# Reading a nanobody interface on a DUF6642 protein, swap by swap

The surface this nanobody covers is made of helices and neighbouring loops, with acidic and basic side chains beside small nonpolar areas. It belongs to a DUF6642 family protein from Mycobacteriales, and the sequence may represent just one domain. Nothing here was made or measured: all structures and outcomes are computed.

Target sequence: MGSPRLPGVLCLEGDWDVSPESRLSVEPALRLLERNEQIKLIRRGVSTRGELEHHVDTWLSRGLKDYDFAFLGFHGSARTLYLGDVELSLDDLADIIDGRGAGKVLYLASCKVMAAEADVLQEFCARTGIKGLVGYTRNVNWIEAAAFELLLVSTLTRSKGTRIKPAYDRIVRKYPDMSTRLGLRMSHLTWTSDTLPRR

Starting nanobody: QVQLQESGGGLVQAGGSLRLSCAASGSISSNAVMGWYRQAPGKQREFVAISRGDIIFYAGSVKGRFTISRDNAKNTVYLQMNSLEPEDTAVYYCNVGQNRQNYWGQGTQVTVSA

Numbering runs sequentially along each chain, not by an antibody scheme. At the start, the binder's framework residues Y37 and F47 meet target E123, while its CDR1 and CDR2 loops lie against target Q122, A126, R127 and L189. Its CDR3 reaches an acidic region around target E53, D57, D95 and D98.

Each mutant is built on, and compared with, the best design so far, called the working design. Swaps always refer to the binder.

## 1. V33→S + N102→Q

What happens when V33→S puts a hydroxyl in CDR1 and N102→Q lengthens an amide in CDR3?

Result: The mutant scores far below the starting design, which stays in place. Binder V33 rested against target R127, and binder N102 against target D95. The mutant cannot be placed reliably on the target, so its contacts are unknown and neither swap can be singled out.

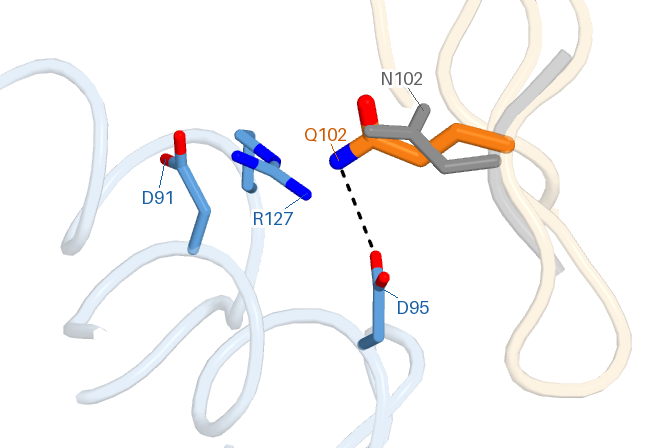
N102→Q beside target D91, D95 and R127, with the old side chain gray, the new one orange and target residues blue. Here and below, any dashes link polar atoms that lie close in one sampled model; some don't hold up in repeat predictions, and the text doesn't count them.

## 2. I50→L + R100→K

Do two conservative swaps, I50→L in CDR2 and R100→K in CDR3, make a difference?

Result: The predicted effect is strongly positive, and both enter the working design. Binder L50 keeps isoleucine's contact with target A126 and R127 but no longer touches E123. Binder K100 retains the salt bridge to target D57 and lies against D98, giving up arginine's contacts with E53 and I96 and its backbone hydrogen bond to D98. It remains near the like charge of the target's own R100.

These contacts do not explain so large a gain, and the credit belongs to the pair.

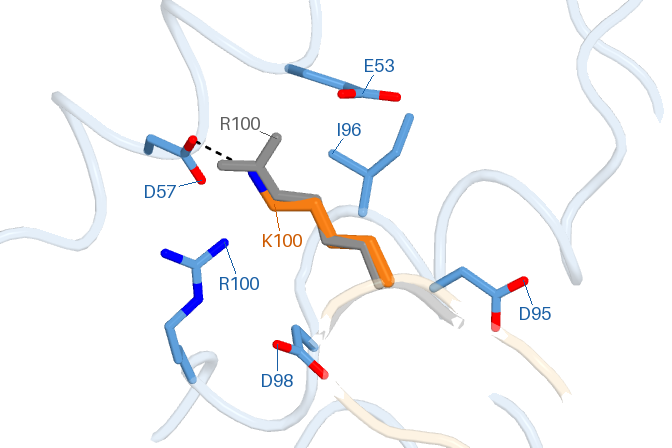
R100→K among target E53, D57, D95, I96, D98 and R100.

## 3. I55→V

Does it matter if I55→V trims one carbon from CDR2?

Result: The mutant scores about level with the working design, and the swap is not kept. Valine touches target L189 just as isoleucine does, suggesting that the extra carbon adds little to this nonpolar contact.

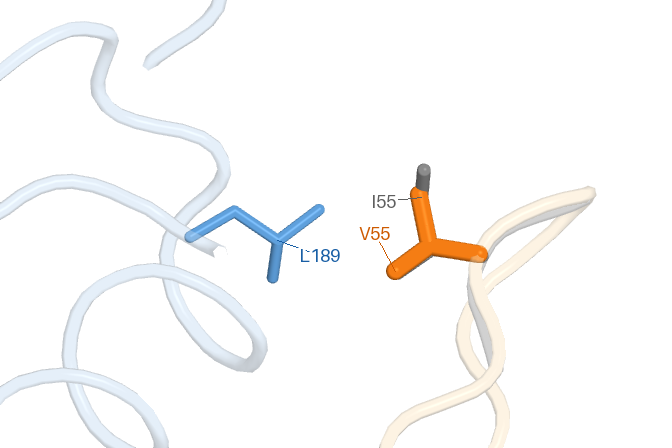
I55→V next to target L189.

## 4. I55→V + K100→R

What if I55→V is paired with K100→R, returning arginine to CDR3?

Result: The pair is expected to hurt and is set aside. Binder V55 still touches target L189. The arginine, like the lysine, forms a salt bridge with target D57, lies against D98 and sits near target R100. Elsewhere, binder V33 loses contact with target R127.

Since I55→V alone was neutral, arginine is the likelier cause, although its contacts do not show why.

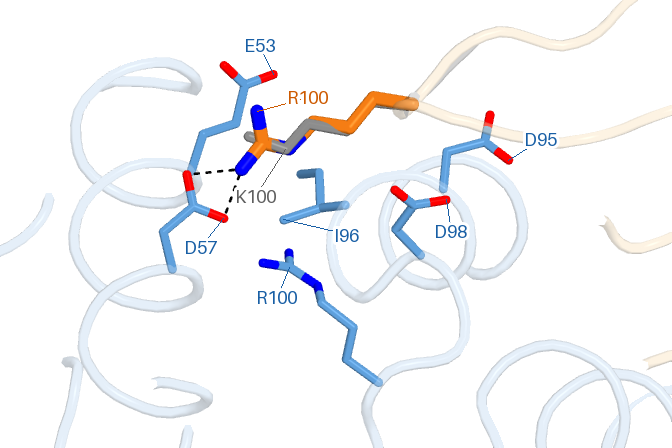
K100→R with target E53, D57, D95, I96, D98 and R100.

## 5. R52→E + F57→M

How does CDR2 respond to a charge reversal, R52→E, together with the loss of a ring, F57→M?

Result: The predicted effect is strongly negative, so the working design stands. Binder R52 donated hydrogen bonds to the backbone of target A126 and R127, while binder F57 covered target Q122, E123, A126 and L189. No dependable complex emerges for the mutant.

Glutamate cannot donate to backbone carbonyls, and methionine lacks a broad, flat face. Either loss could contribute.

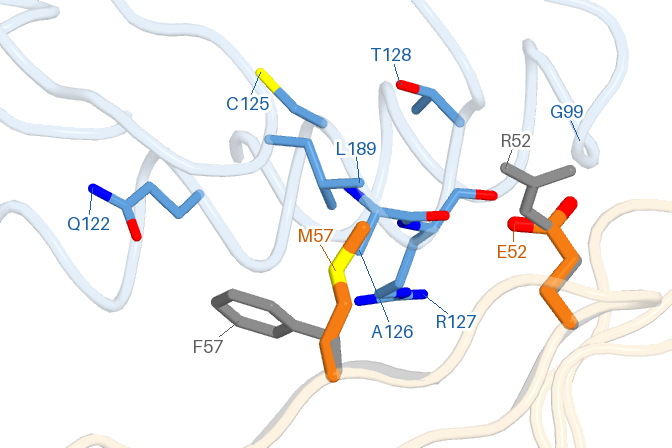
R52→E + F57→M, laid onto the working design's pose, near target Q122, A126, R127 and L189.

## 6. R52→N + F57→S

Can smaller polar residues, R52→N and F57→S, serve at the same CDR2 positions?

Result: This mutant scores far below the working design and is dropped. Binder N52 hydrogen-bonds to the backbone of target A126, but not R127. Binder S57 touches target L189 and hydrogen-bonds to its backbone, leaving Q122, E123 and A126. Binder F47 and G60 gain contacts with target D119.

The new contacts apparently cannot make up for arginine's reach, the ring's coverage, or both.

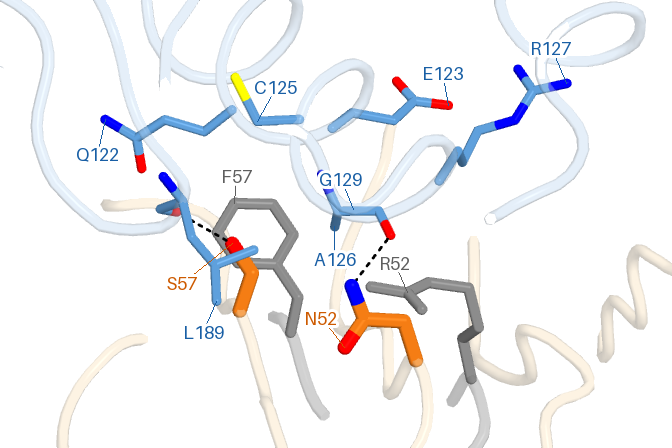
R52→N + F57→S with target Q122, E123, A126, R127 and L189.

## 7. I55→L

What comes of I55→L, which moves the branch point of this CDR2 side chain?

Result: The swap is expected to help, and it joins the working design. Isoleucine touched only target L189, whereas leucine also reaches A126. Branching farther from the backbone plausibly lets it fit between these nonpolar residues. The gain comes even though binder V33 loses contact with target R127.

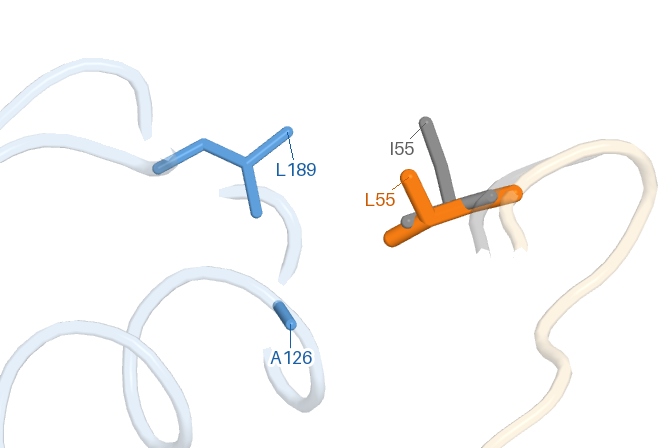
I55→L beside target A126 and L189.

## 8. L55→Y + K100→R

How does the design fare with an aromatic ring in CDR2, L55→Y, plus K100→R in CDR3?

Result: The pair is expected to hurt badly, and neither swap is kept. Binder L55 lay against target A126 and L189, while binder K100 paired with target D57 and, in this model, made a backbone hydrogen bond to D98. The mutant's placement is too uncertain to read.

Tyrosine may be too bulky here, but arginine was already suspect in mutant 4, so the blame cannot be divided.

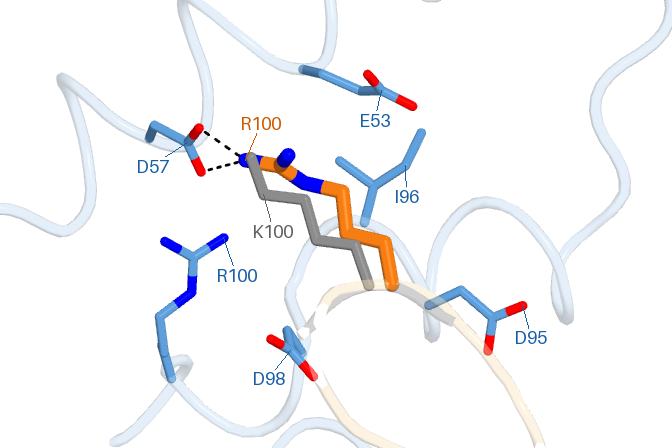
K100→R near target E53, D57, D95, I96, D98 and R100.

## 9. L50→R + R52→N

What if L50→R + R52→N shifts the positive charge along CDR2?

Result: The mutant falls far below the working design in the prediction and is discarded. Binder L50 sat against target A126 and R127, and binder R52 hydrogen-bonded to the A126 backbone. No trustworthy pose is found afterwards.

Arginine at position 50 would put a charge against alanine and near another arginine, which is plausibly unfavorable. Shortening residue 52 may also cost something.

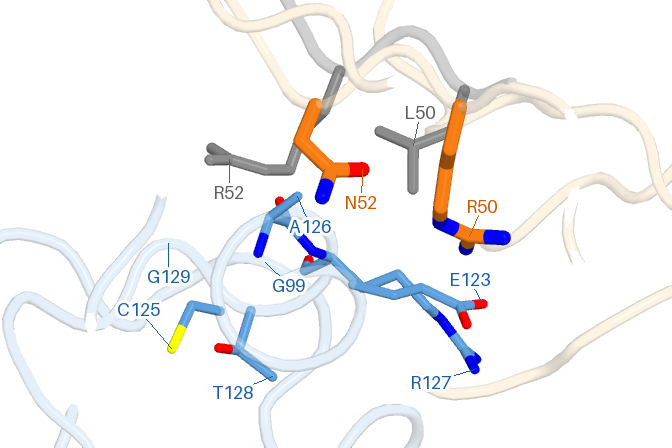
L50→R + R52→N, laid onto the working design's pose, beside target E123, A126 and R127.

## 10. F57→L

Is an aliphatic side chain, F57→L, a substitute for the CDR2 ring?

Result: The predicted effect is negative, and phenylalanine stays. Leucine keeps contact with target Q122 and E123 but loses A126 and L189. Elsewhere, binder V33 regains target R127, and binder Q44 and G60 hydrogen-bond to target R79 and D119, respectively.

Nonpolar character alone seems insufficient, perhaps because it takes the ring's breadth to span this patch.

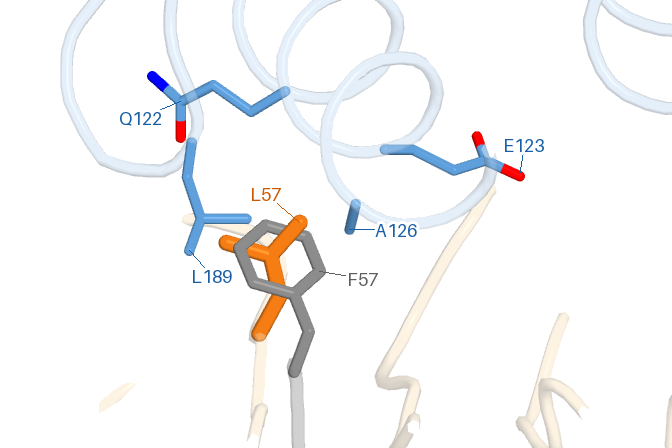
F57→L with target Q122, E123, A126 and L189.

## 11. L55→M

What does an unbranched side chain, L55→M, do in CDR2?

Result: Methionine scores below leucine and is not adopted. Both touch target A126 and L189, so the contacts do not explain the difference. Methionine's greater flexibility may make it costlier to hold in place.

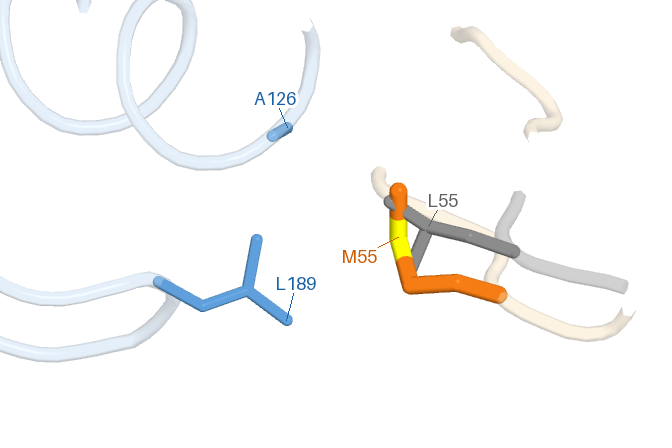
L55→M next to target A126 and L189.

## 12. L50→T

How does a shorter, more polar residue, L50→T, fare in CDR2?

Result: This single swap is expected to hurt greatly, so leucine remains. Binder L50 rested on target A126 and R127, and with threonine the model finds no convincing arrangement. The position probably needs a sizeable hydrocarbon side chain, which both leucine and the original isoleucine supply.

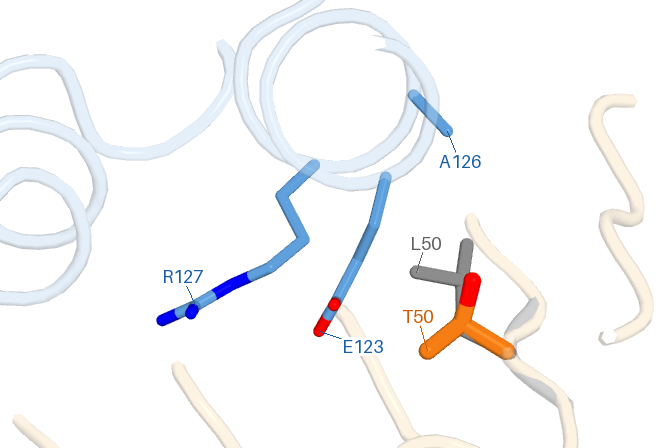
L50→T, laid onto the working design's pose, near target E123, A126 and R127.

## 13. N102→S

What follows when N102→S replaces a CDR3 amide with a small hydroxyl?

Result: The predicted effect is positive, and serine is carried forward. In the working design, binder N102 hydrogen-bonds to target D95, and serine does the same. Nearby, binder K100 gains contact with target I96. The smaller residue may let the loop settle more closely while keeping its polar partner.

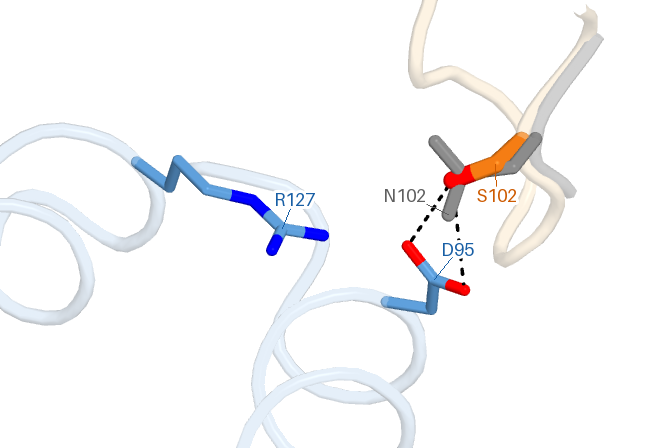
N102→S beside target D95 and R127.

## 14. F57→Y + S102→K

What about adding a hydroxyl in CDR2, F57→Y, and a positive charge in CDR3, S102→K?

Result: Together they score below the working design and are left out. Binder Y57 keeps the ring's contacts with target Q122, A126 and L189 and adds a hydrogen bond to Q122. Binder K102 trades serine's hydrogen bond for salt bridges to target D91 and D95, but comes close to the positive target R127.

That repulsion, or the cost of stripping water from the new polar groups, may outweigh the added bonds. Neither swap is tested alone.

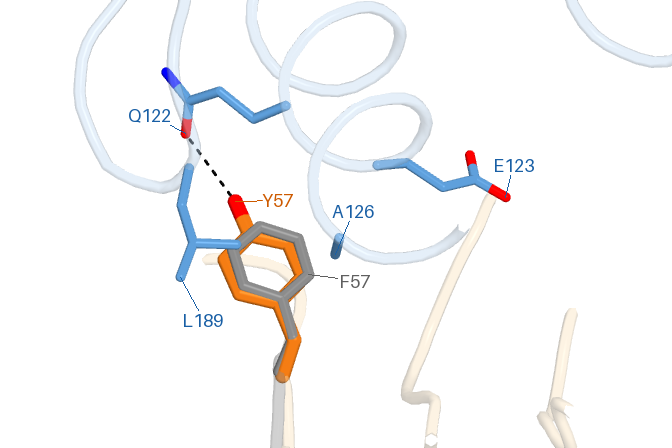
F57→Y with target Q122, E123, A126 and L189.

## 15. F57→A

What happens when F57→A cuts this CDR2 side chain back to a methyl group?

Result: The swap is expected to hurt, and the ring is retained. Alanine loses target Q122 and only grazes A126 and L189, although binder V33 regains target R127. As with leucine at this position, poorer coverage of A126 and L189 is the likely cause.

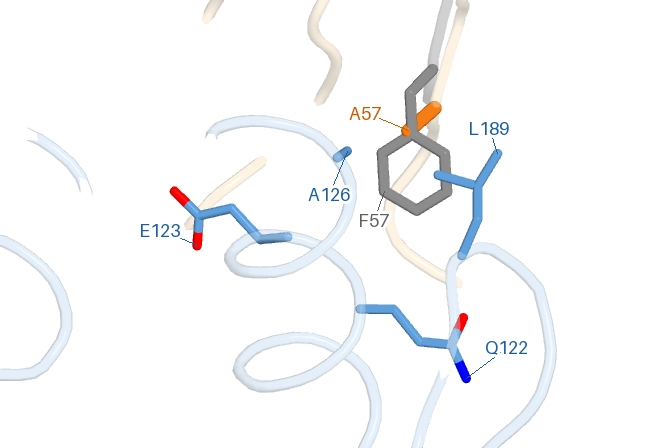
F57→A near target Q122, E123, A126 and L189.

## 16. K100→Y + Q101→K

Can K100→Y + Q101→K move the CDR3 lysine one place along, with a ring in its former spot?

Result: The predicted effect is strongly negative, leaving the working design unchanged. Binder K100 formed a salt bridge with target D57, lay against I96 and D98, and made a backbone hydrogen bond to D98. Binder Q101 only brushed target D95. The mutant's binding position remains unresolved.

Tyrosine cannot form the salt bridge, and a lysine one step away may point elsewhere, but the two effects cannot be separated.

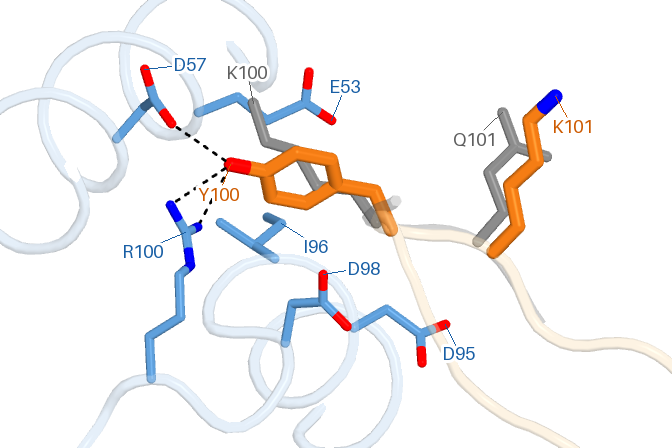
K100→Y + Q101→K among target E53, D57, D95, I96, D98 and R100.

## The final design

The overall best is mutant 13, which carries I50→L + I55→L + R100→K + N102→S. It scores far above the starting nanobody, and its interface is predicted with confidence.

Final sequence: QVQLQESGGGLVQAGGSLRLSCAASGSISSNAVMGWYRQAPGKQREFVALSRGDLIFYAGSVKGRFTISRDNAKNTVYLQMNSLEPEDTAVYYCNVGQNKQSYWGQGTQVTVSA

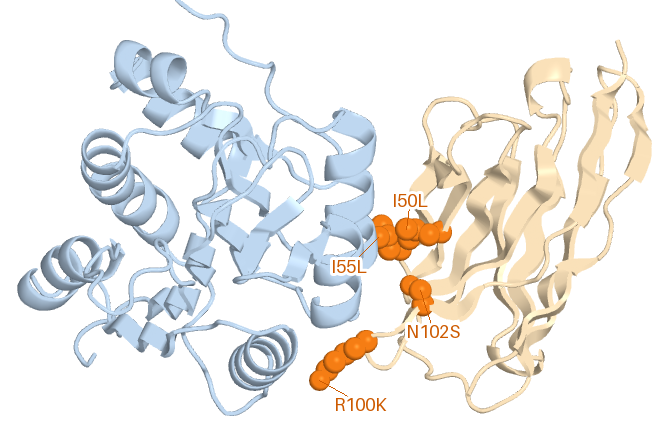
The whole final complex, with the target pale blue, the binder pale orange and the side chains that differ from the start as orange spheres.

## What this target wants

Around target A126 and L189, the predictions favor well-fitted nonpolar side chains in CDR2: leucine at binder positions 50 and 55, and phenylalanine at 57. They disfavor threonine at 50, methionine at 55, and leucine or alanine at 57. Binder R52, which hydrogen-bonds to the target A126 backbone, seems worth keeping, though it was only replaced alongside other swaps.

In the acidic region, they favor lysine at binder position 100, paired with target D57, and a small hydrogen-bond donor, serine, at 102 facing target D95. Binder Y37 and F47 against target E123, and the backbone hydrogen bond from binder N99 to target D98, persist in the final design but were never varied.

Added positive charge near target R127 calls for caution, although the evidence comes only from paired swaps. More generally, the predictions favor close fit over extra polar bonds, since several mutants gain such bonds and still score lower.